Interviewer: The target is the insect Stellate protein CG33236/CG33240/CG33244/CG33245: MSSSQNNNSSWIDWFLGIKGNQFLCRVPTDYVQDTFNQMGLEYFSEILDVILKPVIDSSSGLLYGDEKKWYGMIHARYIRSERGLIAMHRKYLRGDFGSCPNISCDRQNTLPVGLSAVWGKSTVKIHCPRCKSNFHPKSDTQLDGAMFGPSFPDIFFSMLPNLTSPLDDPRT

The starting design is a 72-residue minibinder: MREKVIKKLMKLLHISREQAEKLADLLIEIDKGEGKSEEEFKEIKKELFKIMKEFPNPVYDTAKVLIKIVKN

Predicted starting complex, target first:
């Protein structure tokens, strides 16, 4: 619980604990450190040092404040992986993303979606699988839609049968 | 080209037919898997990365997921 020193796992714990960030799941450190998962992200190696190392005085990294953006971009990749889909499925079942505002959808649990994969274009929306519509979330979240991307709900529901199979039953 | 796989990928990922054709060919090759060495898989991964750079987010880890989706 208490943190006397700055640490990149401490940064991630802090960031995920901010009210309004509950749509995000935790990206495992080994996923973040895998250079293959970093490919195509501009300046990620510089940000990686800030995210994974506890430095209050890392003025160049902290001054640019890009940790949120790069965590969001790697998060978008992670949630489309099998490990990430399992994590998001648990959040979906808990109702972490809210429910459909359309009364005829009978409080259908929703999924986060970005209208664009490009950072800075729009904030996250919620997607209802019953009416197939996107809505503004009830919570006043400020998360960028690029943290989720436009393909996530379709991938999630296409994989849903596989997410409820032996991977979710440790006794098999 | 497998037409059903191409159409599924276009719909699922919101990509052009040209992108979906390249991705479909690589996914089908990855899924065959038989007799391929570690070096051959390494080369396929490089080709997959080159094509996937045309997407807003590289999707290599998603390739395993995409294979499961297109086989269903």
């Amino acid at each position: 619980m208490s943190s006397s020193q700055n640490n990149n796992s401490s940064w991630i714990d802090w960031f995920l604990g901010i009210k309004g960030n509950q749509f995000l799941c935790r990206v495992p450190t080994d996923y973040v450190q895998d250079t293959f998962n970093q490919m195509g992200l501009e300046y990620f190696s510089e940000i990686l040092d800030v995210i994974l190392k506890p430095v209050i005085d890392s003025s160049s990294g902290l001054l640019y404040g890009d940790e949120k953006k790069w965590y969001g971009m790697i998060h978008a990749r992670y949630i489309r992986s099998e490990r990430g889909l399992i994590a998001m499925h648990r959040k979906y079942l808990r109702g972490d993303f809210g429910s459909c505002p359309n009364i005829s959808c009978d409080r259908q649990n929703t999924l986060p979606v970005g209208l664009s994969a490009v950072w800075g274009k729009s904030t996250v929306k919620i997607h209802c699988p019953r009416c197939k519509s996107n809505f503004h979330p009830k919570s006043d979240t400020q998360l960028d839609g690029a943290m989720f991307g436009p393909s996530f709900p379709d991938i999630f529901f296409s994989m849903l049968p596989n997410l409820t199979s032996p991977l979710d039953d440790p006794r098999t | 080209m497998r037409e059903k796989v191409i159409k599924k990928l276009m719909k699922l990922l919101h990509i052009s037919r040209e992108q979906a054709e390249k991705l479909a060919d690589l996914l089908i090759e990855i899924d065959k898997g038989e007799g391929k060495s570690e070096e051959e898989f390494k080369e396929i991964k490089k080709e997959l990365f080159k094509i996937m750079k045309e997407f807003p987010n590289p999707v290599y880890d998603t390739a395993k997921v995409l294979i499961k989706i297109v086989k269903n």

Where do they meet?

Designer: On a mostly helical surface. Binder helix 4 lays Y60 against target F36, and V65 and I69 against a hydrophobic patch around target M159, while K68 forms a salt bridge with target E82. From helix 1, L12 touches target D154 and I155; from helix 3, F49 touches target M39. All structures and effects on binding here are predictions, not laboratory measurements.

Interviewer: The first round changes the binder by L12F+F49Y+Y60E. What happens?

Designer: It underperforms in silico. The model cannot place this variant reliably, so its contacts are unknown. A bulkier residue by target I155, a hydroxyl by target M39 or a charge by target F36 could each disturb the packing.

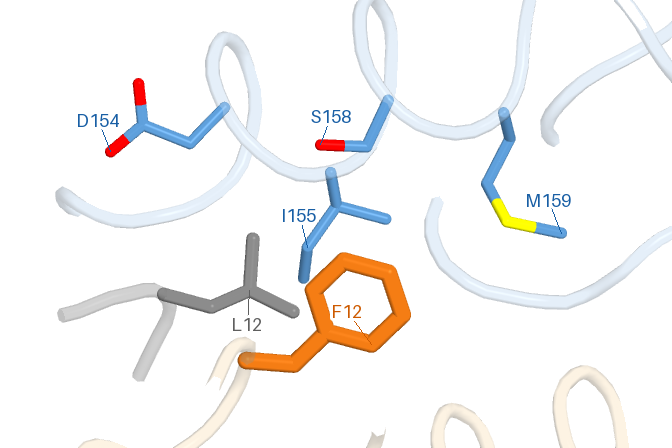
L12F with target D154, I155, S158 and M159; in close-ups the old side chain is gray, the new one orange and target residues blue. Dashes in these pictures mark polar contacts in a single prediction; the text goes by what most predictions agree on, which may be fewer bonds.

Interviewer: What about L12F+K68R?

Designer: The calculation disfavors it, again with an uncertain pose. Arginine keeps the charge that pairs with target E82, but both new side chains are larger. Crowding is possible, though neither mutation is isolated.

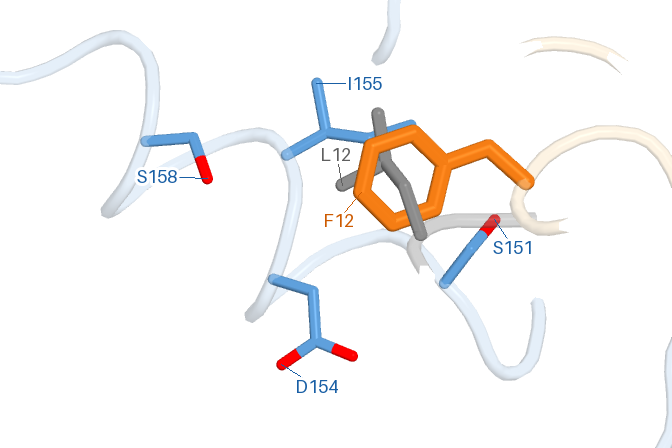
L12F beside target S151, D154, I155 and S158.

Interviewer: And T62V+K68R?

Designer: The modelled interface deteriorates, and no dependable pose emerges. Binder T62 lies against target R80, and valine keeps its shape while removing its hydroxyl. That could matter, as could K68R. The starting design remains the running best.

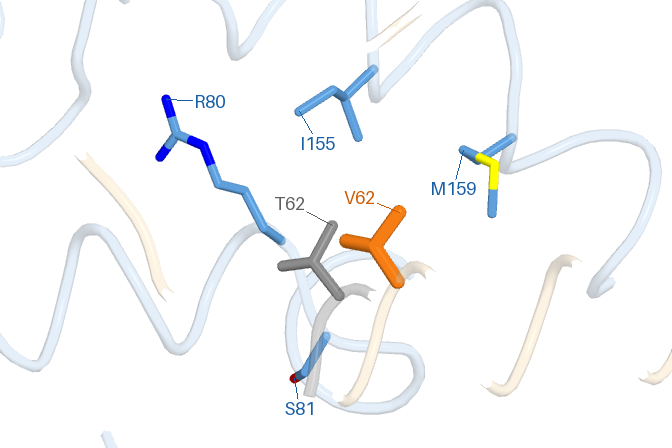
T62V with target R80, S81, I155 and M159.

Interviewer: How does V59T fare alone?

Designer: It outperforms the start in silico and becomes the running best. In the loop before helix 4, valine makes no lasting target contact, whereas threonine rests against target R77. Binder N57 also reaches target A76. A small polar side chain plausibly suits this arginine-rich surface better.

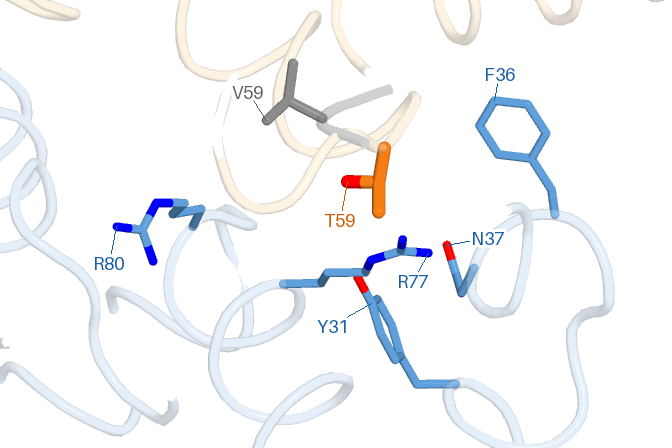
V59T among target Y31, F36, N37, R77 and R80.

Interviewer: On that background, L13Q+F49Q?

Designer: It is strongly disfavored by the calculation, which finds no trustworthy placement. Binder L13 only grazes target I155, and F49 leans on target M39. Making both polar may remove hydrophobic contact or unsettle the binder's own fold.

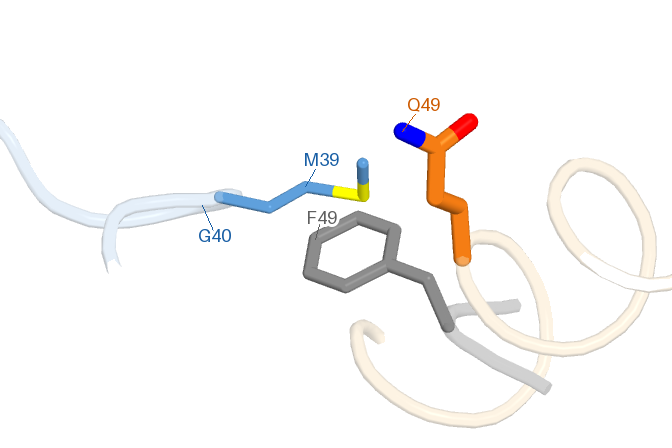
F49Q near target M39 and G40, with the variant overlaid on the earlier design's pose.

Interviewer: What does F49K do by itself?

Designer: It underperforms the running best in silico. Lysine keeps the contact with target M39 and adds one with target F36, so the contacts don't explain the decline.

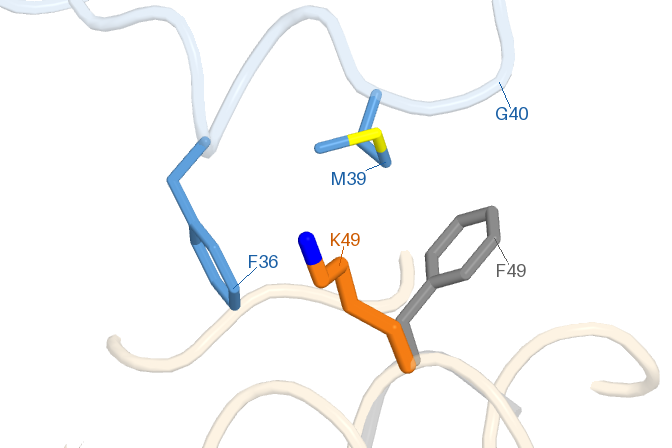
F49K beside target F36, M39 and G40.

Interviewer: Next comes H14F+F41M.

Designer: The modelled interface improves, and both are carried forward. In a binder loop, H14 only brushes target D154, while phenylalanine settles against target P150 and S151. Aromatic rings often pack well on proline. Position 41, in helix 3, has no steady target contact either way, but an indirect contribution is possible.

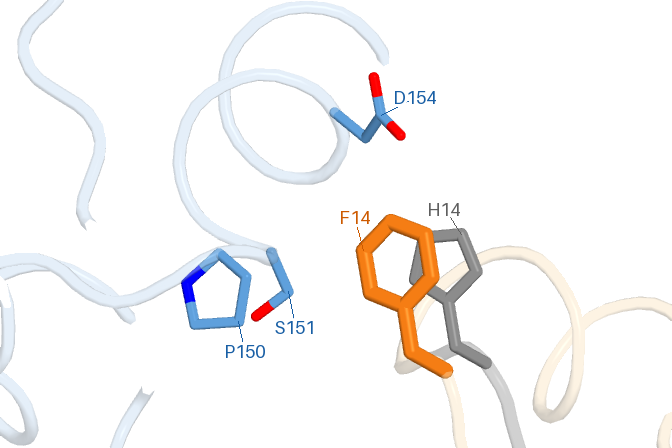
H14F with target P150, S151 and D154.

Interviewer: What comes of F49K+P58I?

Designer: It outperforms the running best by a wide margin in silico and takes its place. Lysine still touches target M39 but loses phenylalanine's contact with target G40. Loop position 58 stays off the target. Elsewhere, the backbone of binder P56 gains a hydrogen bond to target R77 and L13 packs against target I155, while F14 leaves target P150 and S151, and P56 leaves target A117.

Since F49K alone is disfavored on the earlier background, I suspect that removing the proline lets the loop settle differently. P58I is never tested alone, however.

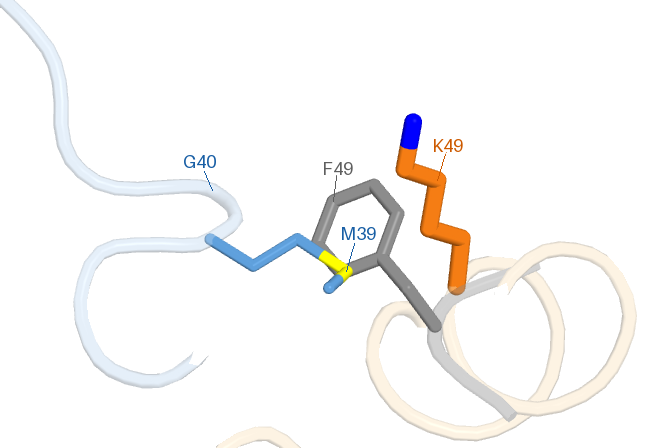
F49K next to target M39 and G40.

Interviewer: And L12K+M52E+V65L?

Designer: The modelled interface deteriorates sharply, leaving the pose in doubt. Charges replace hydrophobic side chains facing target I155 and M39. Binder V65 nestles among target S81, E82, L85 and M159, where leucine may be too large. Any of these could be responsible.

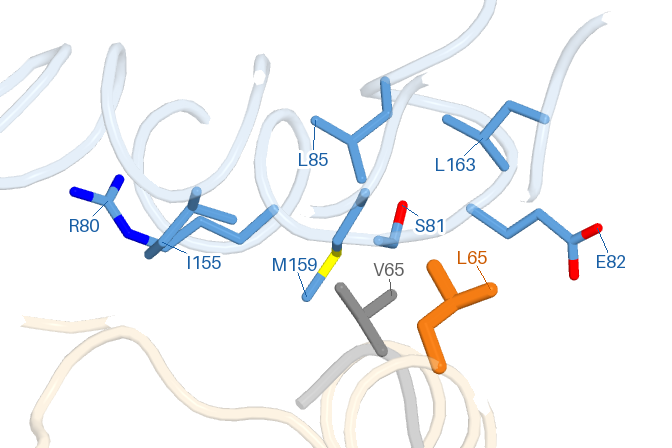
V65L surrounded by target R80, S81, E82, L85, I155, M159 and L163.

Interviewer: How about L13N+Y60H?

Designer: The calculation strongly disfavors it. Asparagine gives up leucine's contact with target I155, while histidine stays on target F36 with a smaller, more polar ring. Binder N57 also loses target R77. New hydrogen bonds from binder N72 to target N162 and the S158 backbone apparently don't make up for the reduced packing.

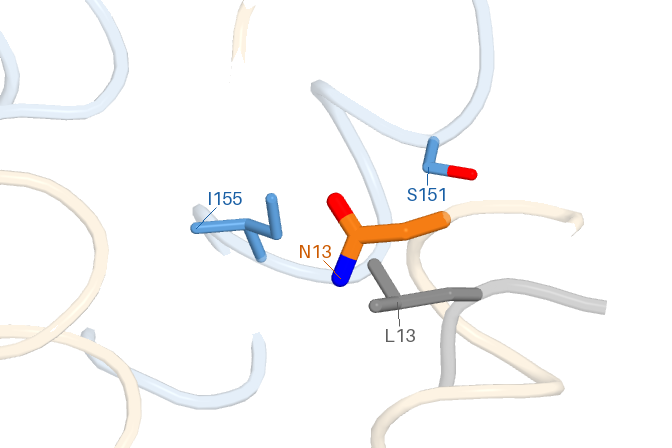
L13N near target S151 and I155.

Interviewer: What happens with N57S+I69A?

Designer: It underperforms badly in silico. Both side chains shrink: position 57 loses target A76 and R77, keeping R80, and position 69 loses target I155 and S158, keeping M159. Binder L12 and L13 also come away from target I155, and T62 loses a hydrogen bond to the target R80 backbone. Binder N72 gains the same bonds as in the previous round, but the site seems underfilled.

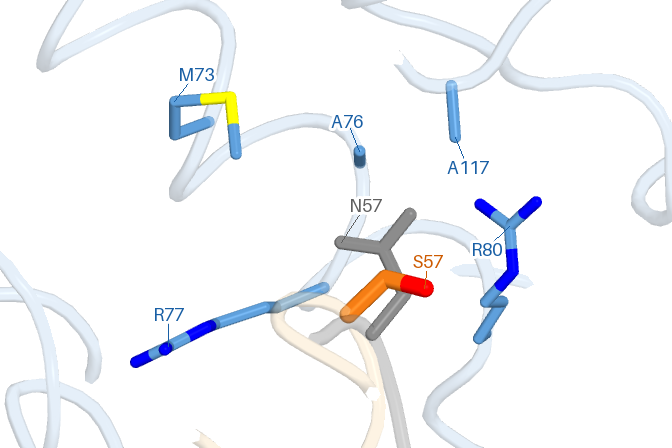
N57S with target M73, A76, R77, R80 and A117.

Interviewer: Then K49F+N57D?

Designer: This pair is disfavored by the calculation. Phenylalanine touches target M39, as lysine does. Aspartate might seem suited to the nearby arginines, yet it loses target A76 and R77 and only packs against R80. Binder F14 regains target P150 and S151, while L13 loses target I155. Asparagine may fit this spot better, though neither replacement is tested alone.

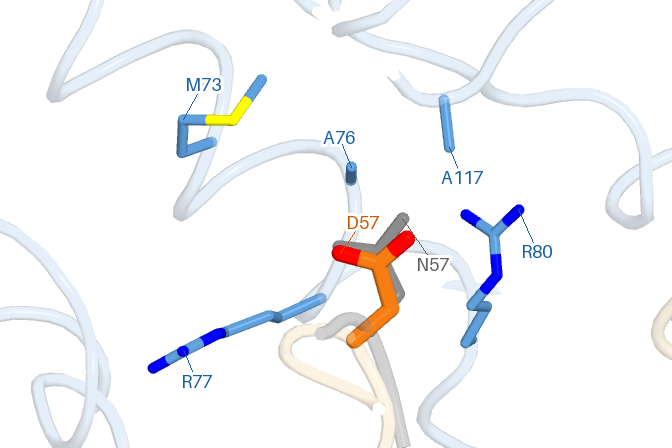
N57D with target M73, A76, R77, R80 and A117.

Interviewer: What of M1S+K49E+F55L?

Designer: The modelled interface improves, giving a new running best. Binder positions 1 and 55 have no steady target contact before or after, and glutamate still lies against target M39. Binder F14 returns to target P150 and S151, and K45 reaches target M39. Perhaps E49 steadies K45 a helical turn away, but no single mutation can claim the gain.

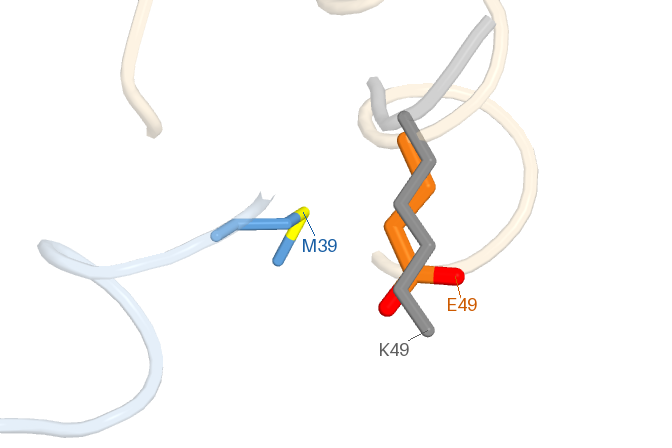
K49E beside target M39.

Interviewer: From there, E49K+P56D?

Designer: It underperforms in silico. Aspartate forms a salt bridge with target R77 in place of proline's backbone hydrogen bond. Lysine adds target F36 to M39, and binder M52 reaches target R77, but K45 loses target M39. That loss, or a looser loop without proline, may outweigh the new contacts.

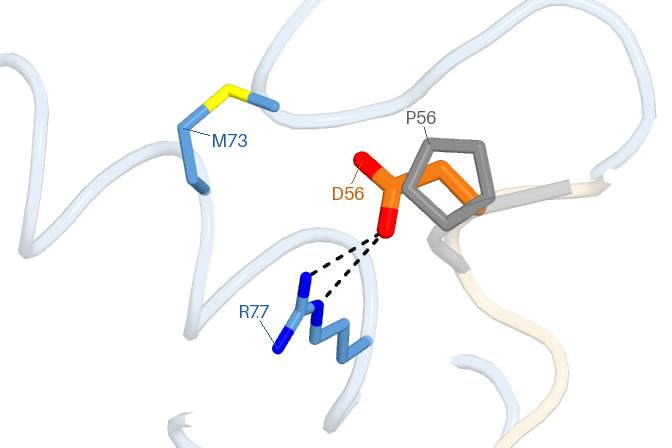
P56D near target M73 and R77.

Interviewer: What does K68I do?

Designer: The calculation rates it about level, so the running best stays. Isoleucine keeps the contact with target M159 but cannot form the salt bridge with target E82. Either that bridge adds little, or hydrophobic packing compensates.

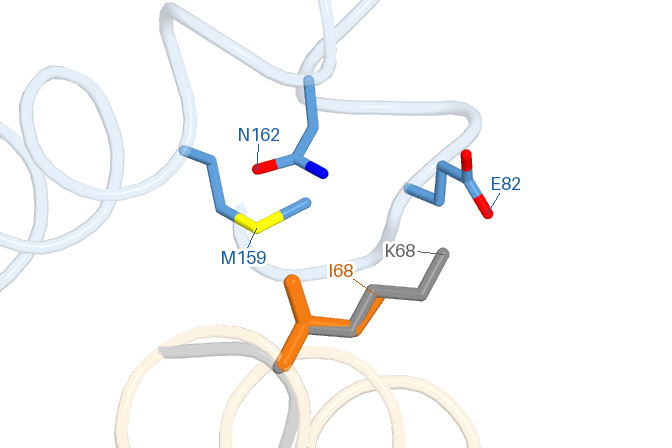
K68I with target E82, M159 and N162.

Interviewer: And M52Q?

Designer: The modelled interface is essentially unchanged, and the mutation is not kept. Glutamine, similar in length to methionine, still touches target M39. Binder L48 gains contact with that residue, while N57 loses target R77. This helix 3 position seems to tolerate a neutral polar side chain.

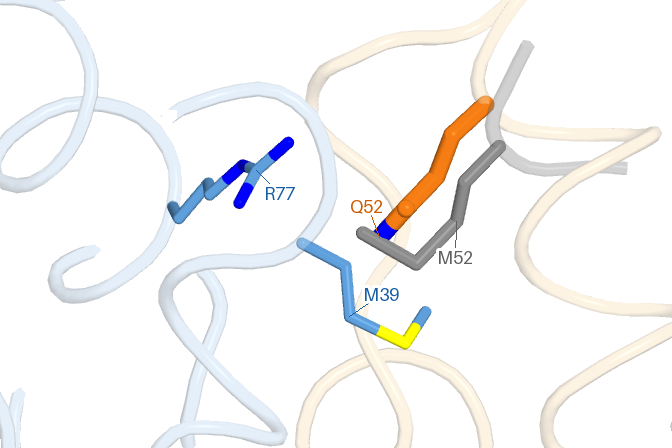
M52Q with target M39 and R77.

Interviewer: Which design comes out best overall?

Designer: The one carrying M1S+H14F+F41M+F49E+F55L+P58I+V59T relative to the start. It far outperforms the starting design in silico, and its predicted interface is confident: SREKVIKKLMKLLFISREQAEKLADLLIEIDKGEGKSEEEMKEIKKELEKIMKELPNITYDTAKVLIKIVKN

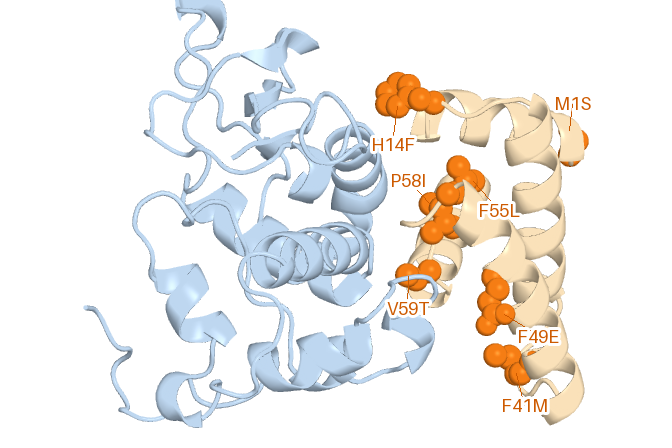
The final complex, with the target pale blue, the binder pale orange and side chains that differ from the start as orange spheres.

Interviewer: So what does this target want from a binder?

Designer: The predictions favor hydrophobic cover over target L85, I155 and M159, supplied by binder L12, V65 and I69, with L13 alongside. They also favor aromatic rings at binder 14, by target P150, and at 60, by target F36. Around target R77 and R80, they prefer a loop with neutral polar N57 and T59, a backbone hydrogen bond from P56 and isoleucine rather than proline at 58, followed by T62 bonding to the target backbone. Of the adopted mutations, only V59T shows a gain on its own.

Target M39 accepts varied neighbors: binder 52 can be methionine or glutamine, and the preference at 49 seems to depend on the surrounding sequence. Binder 68 can be lysine or isoleucine.

The calculations discourage combinations that put charged or polar residues at binder 12 or 13, enlarge 12 or 65, shrink 69, or replace N57 or Y60, though individual blame remains uncertain. An extra salt bridge or hydrogen bond does not ensure better predicted binding, especially when packing is lost elsewhere.